# Fitting a minibinder to a Bdellovibrionota PPC domain

The target is a PPC domain-containing protein from Bdellovibrionota: MMQVQKGEKGWSVRLDIDEPLFGSLEKIAFENNWKSGFIWGLGALKNCELGFYHLHQKTYDRKMFKDEAELLALTGNLAMLEGKPFFHLHAVLGGSDFKCFGGHLFMADVAVTCELFFSEQNIPASRVDNPIIGLKHLDFCGIK

The starting design is an 86-residue helical minibinder: VGREELEKIKRDVKEIRKNPNKYANSEELKKRAKKDLEILFELLEAGVVDLVDYFDLRRALYYGSGGSSEKYAKIYQERLEKIKKR

Structure prediction before any mutation:
Amino acid sequence: MMQVQKGEKGWSVRLDIDEPLFGSLEKIAFENNWKSGFIWGLGALKNCELGFYHLHQKTYDRKMFKDEAELLALTGNLAMLEGKPFFHLHAVLGGSDFKCFGGHLFMADVAVTCELFFSEQNIPASRVDNPIIGLKHLDFCGIK
Amino acid sequence: VGREELEKIKRDVKEIRKNPNKYANSEELKKRAKKDLEILFELLEAGVVDLVDYFDLRRALYYGSGGSSEKYAKIYQERLEKIKKR
Repeated sequence: MMQVQKGEKGWSVRLDIDEPLFGSLEKIAFENNWKSGFIWGLGALKNCELGFYHLHQKTYDRKMFKDEAELLALTGNLAMLEGKPFFHLHAVLGGSDFKCFGGHLFMADVAVTCELFFSEQNIPASRVDNPIIGLKHLDFCGIK
Repeated sequence: VGREELEKIKRDVKEIRKNPNKYANSEELKKRAKKDLEILFELLEAGVVDLVDYFDLRRALYYGSGGSSEKYAKIYQERLEKIKKR
């Protein structure tokens, strides 16, 4: 069962084996009223769906990596997307051959453990359409 | 209104994750994902699905629906906050 602890400088999170990464983070954000901030961590993941964004086509190549991999680095942020907290995460993973791979993270399950730190931000942040790039990018307009 | 509906939603989510472009190119499949979002919330209210699984499935269905409208997402967020207070 996951563990969440608020400290003076941010939040420490441990996710346990087989827990879904995004579902767990969204539950934690919901229960603790997280609205914006930065997240990073390490651990081991499985069932990772990674993406590479092709700007010309405005589409992702997406690929499922089912096997366990070392989570060498998880970085990302939390902002409001259409009124909901939304985690934008990228990951660097290490395979059993010690080669690294990574990308935009769409989905993952915890393979062994996942240890994360979340730093709340005082500035409102949201995700809004940017038609030039075809993605919703961060927006820091104070009214929103 | 129970386990069978949840299993159907899980199958739809599995298909979305396997072939997201199929959903991006079909209004029928986007409508199915939107319907699944409504049913999934009812299952959460009924205690059939827990919060972790609800949020995990919701994220996949959001992508499969082509992204929900701001109005649609706002209505569910307001109802979800009421569940939090229970």

The site spans a target helix carrying Gly23, Glu26, Lys27 and Phe30, and nearby strands carrying Lys84, Phe86 and Phe106. The binder lays its fourth helix across this surface, with its fifth alongside.

All the structures and outcomes here come from a structural model, so they are plausible predictions that nobody has verified. We compare each variant with the baseline, the best design up to that point. Edited residues are always the binder's.

## 1. Glu70Arg, Leu80Phe, Glu81Val

We begin on the fifth helix. Leu80 rests against the target's Phe30, while Glu70 and Glu81 only graze its Glu82 and Phe30, respectively.

The variant underperforms in silico. Phe80 keeps the aromatic partner and Val81 loses touch. Arg70 lands near the target's Lys136, where repulsion between positive charges may contribute.

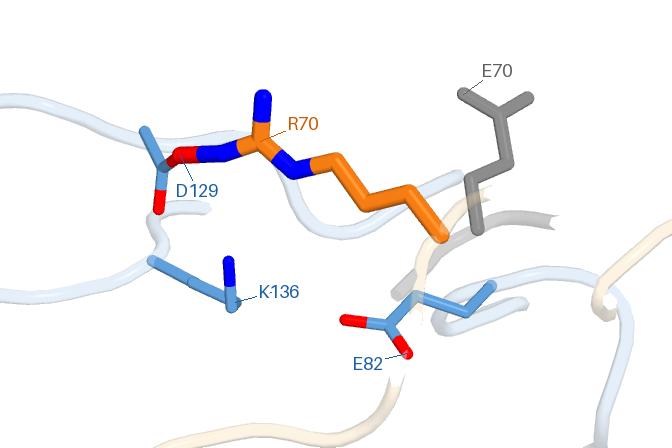
Glu70Arg with the target's Glu82, Asp129 and Lys136; in close-ups, the old side chain is gray, the new one orange and target residues blue. Here and below, any dashes link polar atoms that lie close in one sampled model; some don't hold up in repeat predictions, and the text doesn't count them.

## 2. Val52Glu, Asp56Trp, Glu81Lys

On the fourth helix, Val52 nestles among the target's Pro20, Ser24 and Lys27, and Asp56 also meets that proline. Peripheral Glu81 reverses its charge.

This combination underperforms badly in silico, and the model cannot place it reliably. A charge in valine's snug spot, or a bulky indole one turn away, could be responsible.

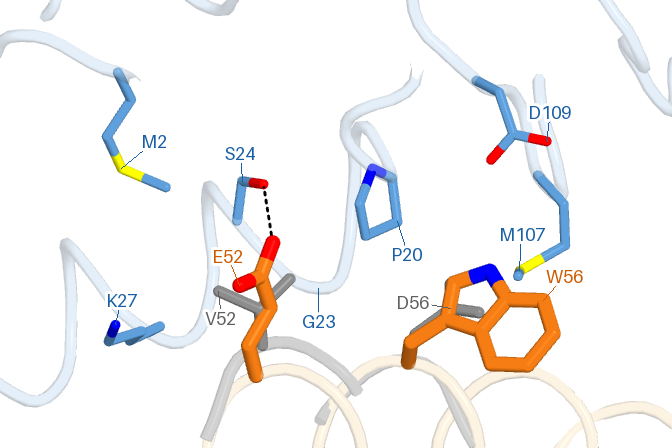
Val52Glu and Asp56Trp near the target's Pro20, Gly23, Ser24 and Lys27.

## 3. Asp53Phe, Phe55His, Arg59His

Asp53 has no lasting partner. Phe55 lies across the target's Gly23, Glu26, Lys27 and Phe30. Arg59 contacts the target's Phe22 and Phe86, forms a salt bridge with Glu26 and hydrogen-bonds to the Phe87 backbone.

In silico, the variant underperforms by a wide margin, with no dependable binding geometry. Histidine is more polar than phenylalanine, and shorter than arginine and usually neutral, so it probably fills neither role.

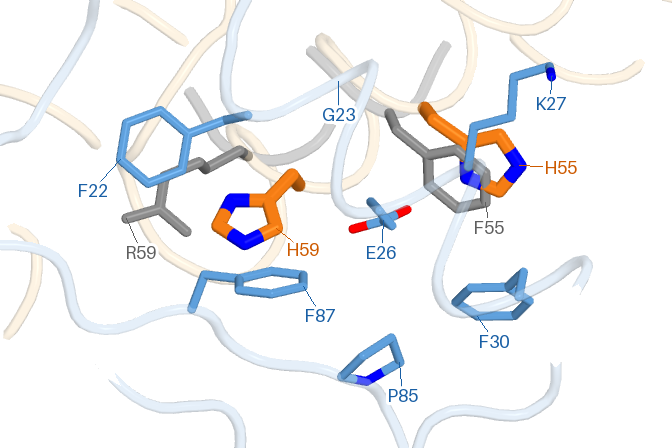
Arg59His and Phe55His with the target's Phe22, Glu26, Phe30 and Phe87.

## 4. Phe55Tyr, Asp56Tyr, Ala73Ile

Now Phe55, lying over the target's helix, gains a hydroxyl. Asp56, beside the target's Pro20, and Ala73, against its Lys84, both grow.

Together they underperform in silico. Both tyrosines keep the old contacts, with Tyr55 adding the target's Pro85 and Tyr56 its Met107, while Ile73 switches to its Glu82. The binder's Arg58 loses its salt bridge to the target's Glu26. The larger residues may reseat the helix; touching more of the target is evidently not enough.

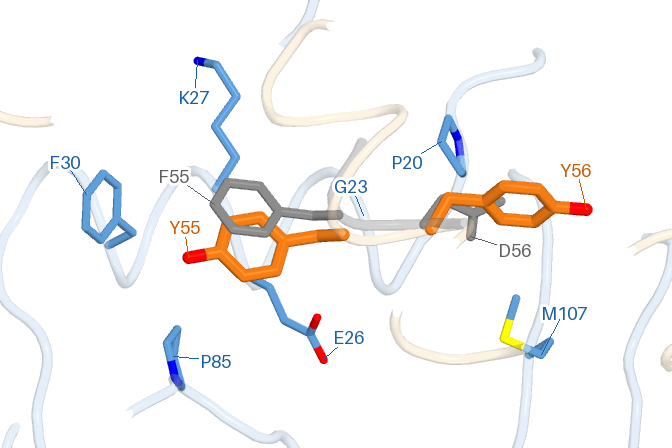
Phe55Tyr and Asp56Tyr with the target's Pro20, Phe30, Pro85 and Met107.

## 5. Val52Tyr, Lys74Asn, Glu81Phe

Val52 sits at the start of the target's helix. Lys74 and Glu81 merely brush the target's Glu82 and Phe30, respectively.

We get a variant that underperforms severely in silico and has no trustworthy placement. With both glutamate and tyrosine faring poorly at 52, that space may suit a compact hydrophobic residue, though neither edit comes alone.

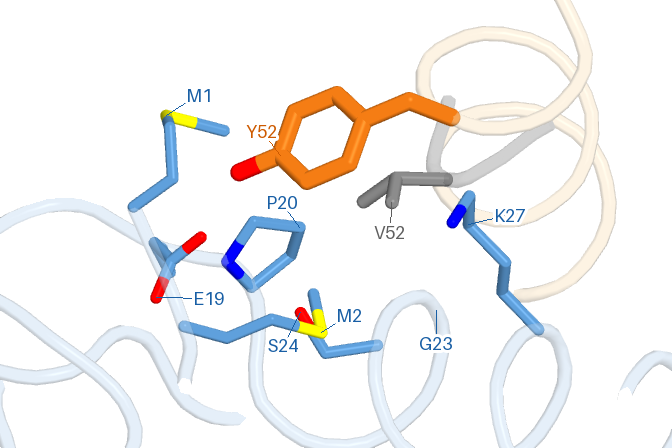
Val52Tyr with the target's Pro20, Ser24 and Lys27.

## 6. Arg17Met, Phe55Trp, Glu70Gln

Arg17, on the first helix, leans on the target's Met107. Phe55 covers the target's Gly23 and its neighbours, and Glu70 skims its Glu82.

The trio underperforms heavily in silico, leaving the binding mode uncertain. Tryptophan may be too large for a spot that seems fitted to phenylalanine, but losing Arg17 could matter too.

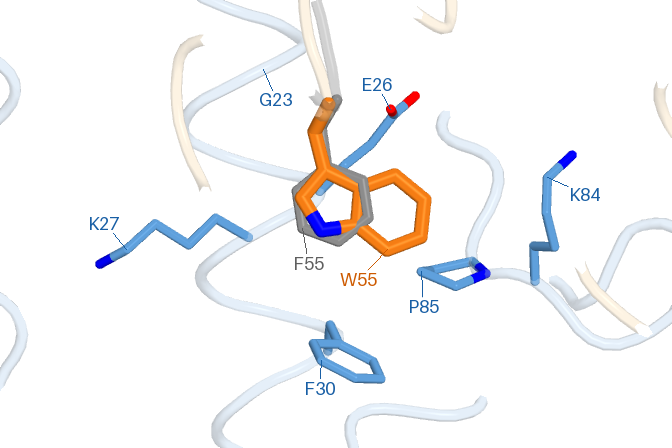
Phe55Trp with the target's Gly23, Glu26, Lys27 and Phe30.

## 7. Asp56Tyr, Leu61Phe, Leu80Ile

Asp56 touches the target's Pro20 and Leu80 its Phe30. Leu61 makes no consistent contact.

This variant underperforms in silico. The binder shifts: Tyr56 trades the proline for the target's Met107, Ile80 parts from the target's Phe30, and Phe61 stays out of the interface. Bulk at 56 is one possible cause of the movement.

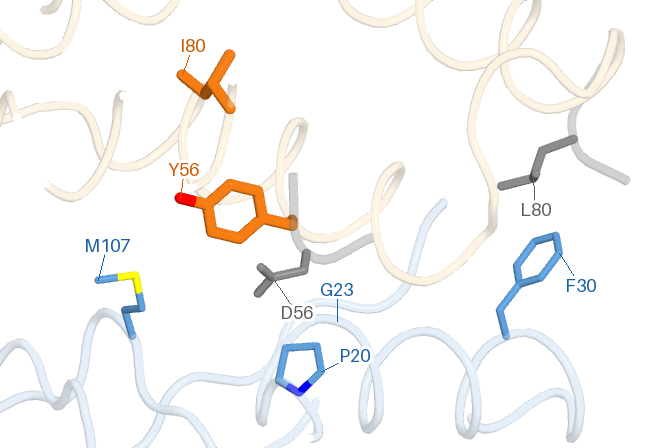
Asp56Tyr and Leu80Ile with the target's Pro20, Gly23, Phe30 and Met107.

## 8. Lys84Ser

The binder's Lys84 runs along the target's Phe30 and Glu31, hydrogen-bonding to the Phe30 backbone and to Asn33.

On its own, the edit underperforms in silico. Serine still touches the target's Phe30 but makes neither hydrogen bond, and the binder's Leu51 loses that ring too. Lysine's reach probably secures this end of the interface.

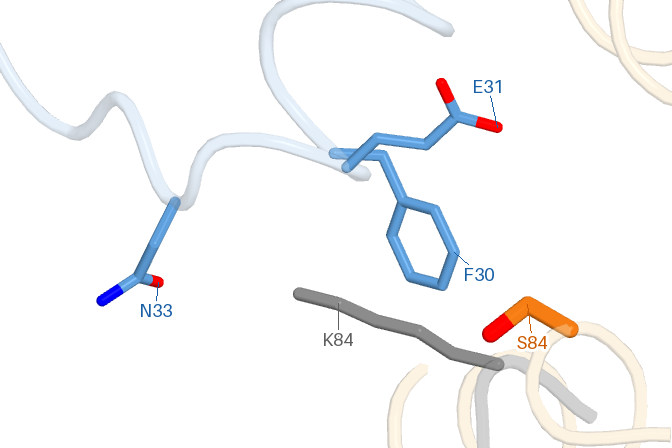
Lys84Ser with the target's Phe30, Glu31 and Asn33.

## 9. Leu51Trp, Leu80Met, Glu81Asp

All three positions border the target's Phe30. Leu51 and Leu80 press against it, Leu51 also meets the target's Lys27, and Glu81 hardly reaches it.

The result underperforms in silico. Each new residue keeps its predecessor's partners, and a few contacts appear elsewhere, so the contacts don't explain the decline.

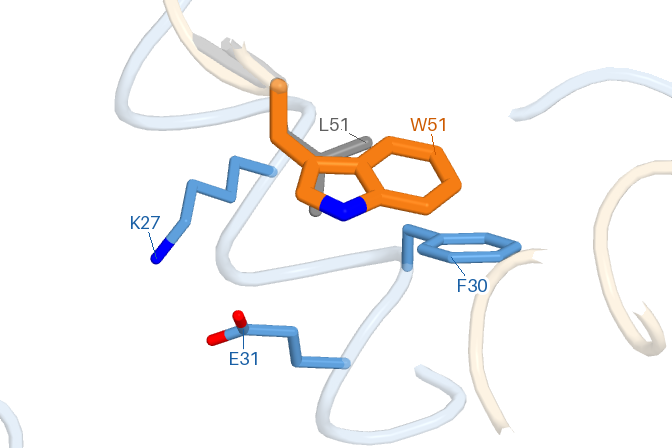
Leu51Trp with the target's Lys27, Phe30 and Glu31.

## 10. Leu51Glu, Ser69Pro, Gln77Asp

Leu51 lies against the target's Lys27 and Phe30. Ser69, in a loop, lightly touches the target's Glu82, and Gln77 grazes its Phe30, Gly83 and Lys84.

In silico, this set underperforms sharply, and no convincing complex emerges. A carboxylate at 51 probably suits the aromatic patch poorly, and proline could also distort the loop.

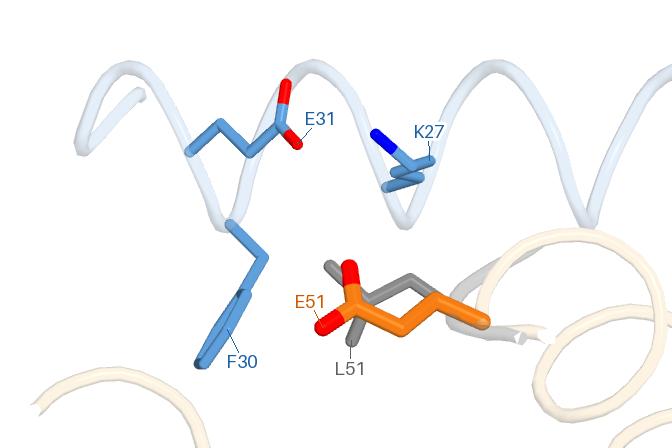
Leu51Glu with the target's Lys27, Phe30 and Glu31.

## 11. Arg58Asp

Arg58, on the fourth helix, forms a salt bridge with the target's Glu26. This edit reverses its charge.

The variant outperforms the baseline in silico and replaces it. Asp58 pairs with the target's Lys84 instead. The binder's Leu51, Phe55 and Tyr62 gain contacts with the target's Glu31, Pro85 and Phe86, respectively. Since Arg59 already engages the target's glutamate, an acid at 58 probably complements the site better than a second arginine.

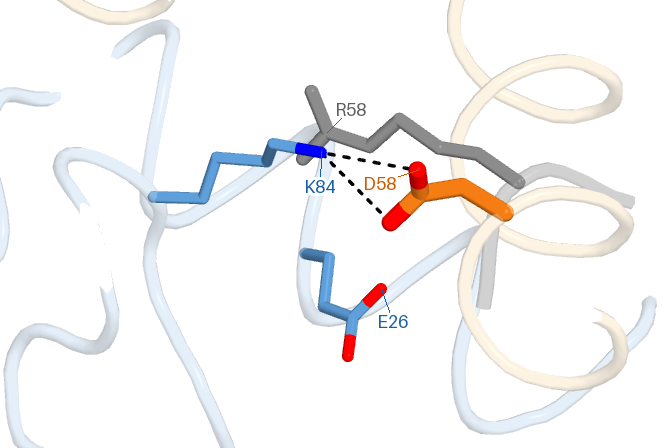
Arg58Asp with the target's Glu26 and Lys84.

## 12. Asp58Val, Ala73Arg, Lys84Trp

Asp58 now bridges to the target's Lys84, and Ala73 touches its Glu82. The binder's own Lys84 hydrogen-bonds to the target's Phe30 backbone and Asn33.

These edits underperform drastically in silico, with no reliable docking. Valine cannot make the salt bridge and tryptophan is unlikely to reproduce lysine's hydrogen bonds, so two anchors probably go at once.

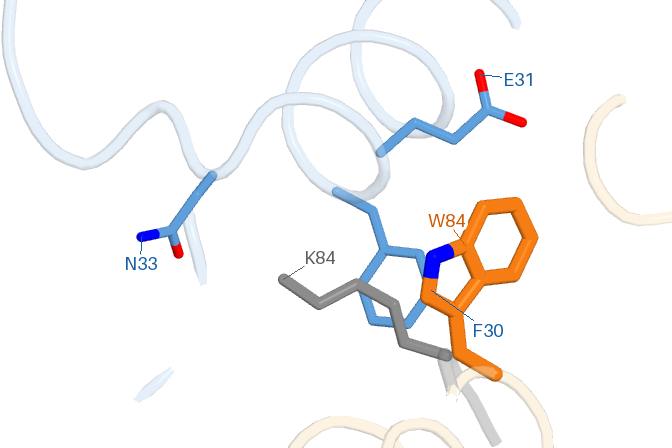
Lys84Trp with the target's Phe30, Glu31 and Asn33.

## 13. Asp56Leu, Ser68Val, Glu81Asp

Asp56 adjoins the target's Pro20, and Glu81 skims its Phe30. In this baseline, the loop residue Ser68 hydrogen-bonds to the target's Glu82.

The variant underperforms greatly in silico. Leu56 and Asp81 keep their partners, but Val68 cannot make serine's hydrogen bond, and the three packing contacts that came with Asp58 disappear. Positions 56 and 68 may prefer polar residues.

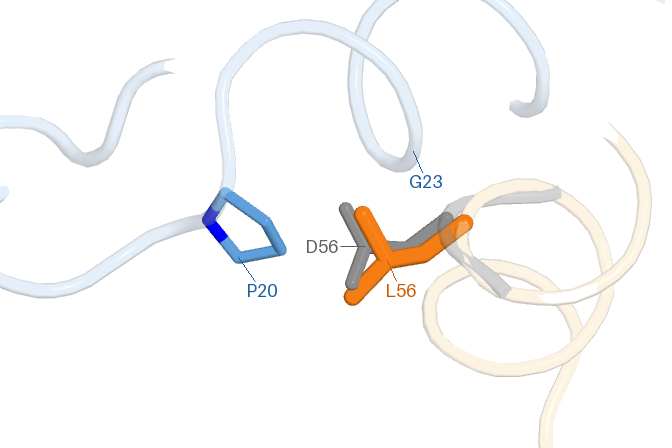
Asp56Leu with the target's Pro20 and Gly23.

## 14. Leu43Ala, Tyr63Trp, Ser68Asn

Leu43, on the third helix, has no regular target partner. Tyr63 rests on the target's Phe86 and Phe106 and hydrogen-bonds to its His104, while Ser68 bonds to its Glu82.

This combination outperforms the baseline in silico, and all three edits carry forward. Trp63 keeps both phenylalanines but drops the histidine bond; Ala43 and Asn68 make no stable contact. Elsewhere, the binder's Arg17 and Asp56 gain hydrogen bonds to the target's backbone at Asn47 and Gly23, respectively. The broader indole may cover the aromatic patch better, though we cannot separate the edits.

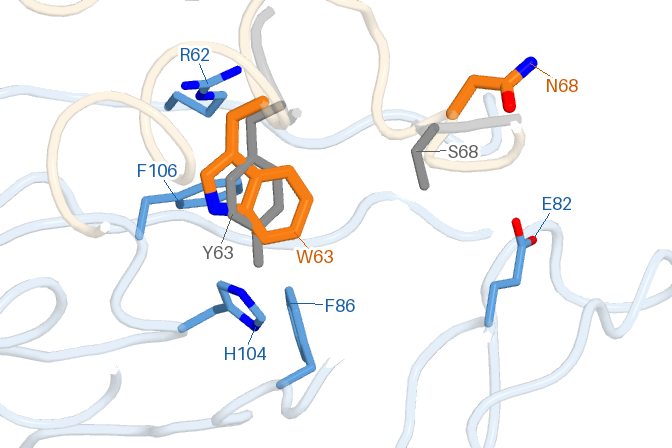
Tyr63Trp and Ser68Asn with the target's Glu82, Phe86, His104 and Phe106.

## 15. Leu51His, Arg59Leu, Ser69Asn

Leu51 meets the target's Lys27 and Phe30, and Ser69 brushes its Leu81 and Glu82. Arg59 bridges to the target's Glu26 and now hydrogen-bonds to the backbone of its Phe87, Leu105 and Phe106.

Here the design underperforms dramatically in silico, and its position is unresolved. Leucine at 59 can make none of those polar interactions, a likely cause, and histidine makes position 51 less hydrophobic.

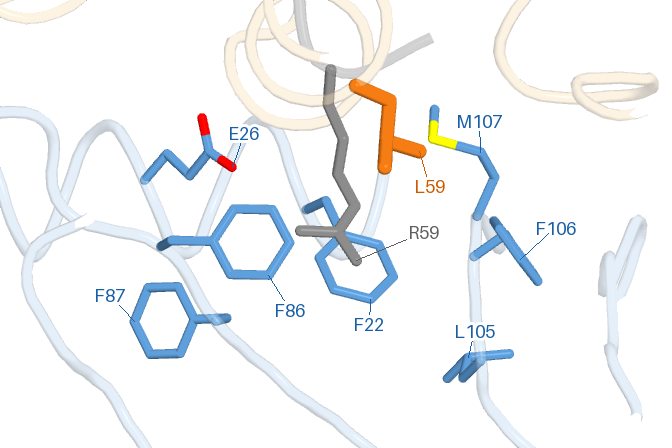
Arg59Leu, with the variant laid onto the earlier design's pose, beside the target's Glu26, Phe87, Leu105 and Phe106.

## 16. Asp56Asn, Tyr76Trp, Leu80Ile

Asp56 contacts the target's Pro20 and Gly23, bonding to the glycine's backbone, and lies near its negatively charged Asp109. Tyr76 has no persistent partner, and Leu80 meets the target's Phe30.

The variant outperforms the baseline in silico, so we keep all three edits. Asn56 preserves the contacts and hydrogen bond without the like-charge pairing, Trp76 reaches the target's Lys84, and Ile80 stays on its Phe30. Relieved repulsion and added packing could both contribute. Ile80 also appears in variant 7, so its own effect is unclear.

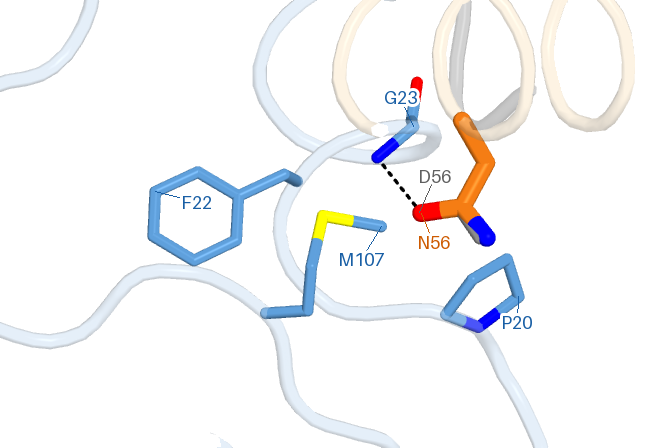
Asp56Asn with the target's Pro20, Phe22, Gly23 and Met107.

## The resulting design

Variant 16 is the overall best: VGREELEKIKRDVKEIRKNPNKYANSEELKKRAKKDLEILFEALEAGVVDLVDYFNLDRALYWGSGGNSEKYAKIWQERIEKIKKR

It carries Leu43Ala, Asp56Asn, Arg58Asp, Tyr63Trp, Ser68Asn, Tyr76Trp and Leu80Ile. It far outperforms the starting design in silico, with a confidently predicted interface in which Asn68 now hydrogen-bonds to the target's Glu82.

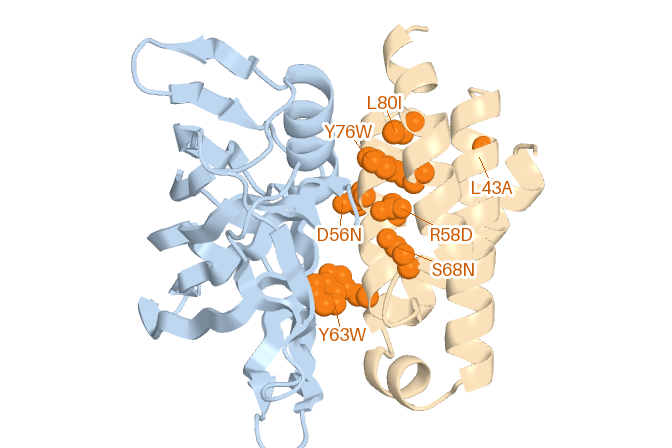
The whole final complex, with the target pale blue, the binder pale orange and the side chains that differ from the start as orange spheres.

## What this target wants

The predictions favor moderately sized hydrophobic residues along the target's helix: Leu51, Val52, Phe55 and an aliphatic residue at 80. Larger rings suit its strands, with Tyr62 and Trp63 on the target's Phe86 and Trp76 against its Lys84.

They also favor well-placed polar groups: Arg59 for the target's Glu26 and backbone, the binder's Lys84 for the end of the target's helix, and a small polar residue at 56. At 58, they prefer aspartate paired with the target's Lys84, even with the target's Glu26 nearby.

The things to avoid are extra bulk or charge at 51, 52 and 55, large or hydrophobic residues at 56, and removing the polar anchors. Only Arg58Asp and Lys84Ser are tested alone, so the other preferences remain inferences from grouped edits.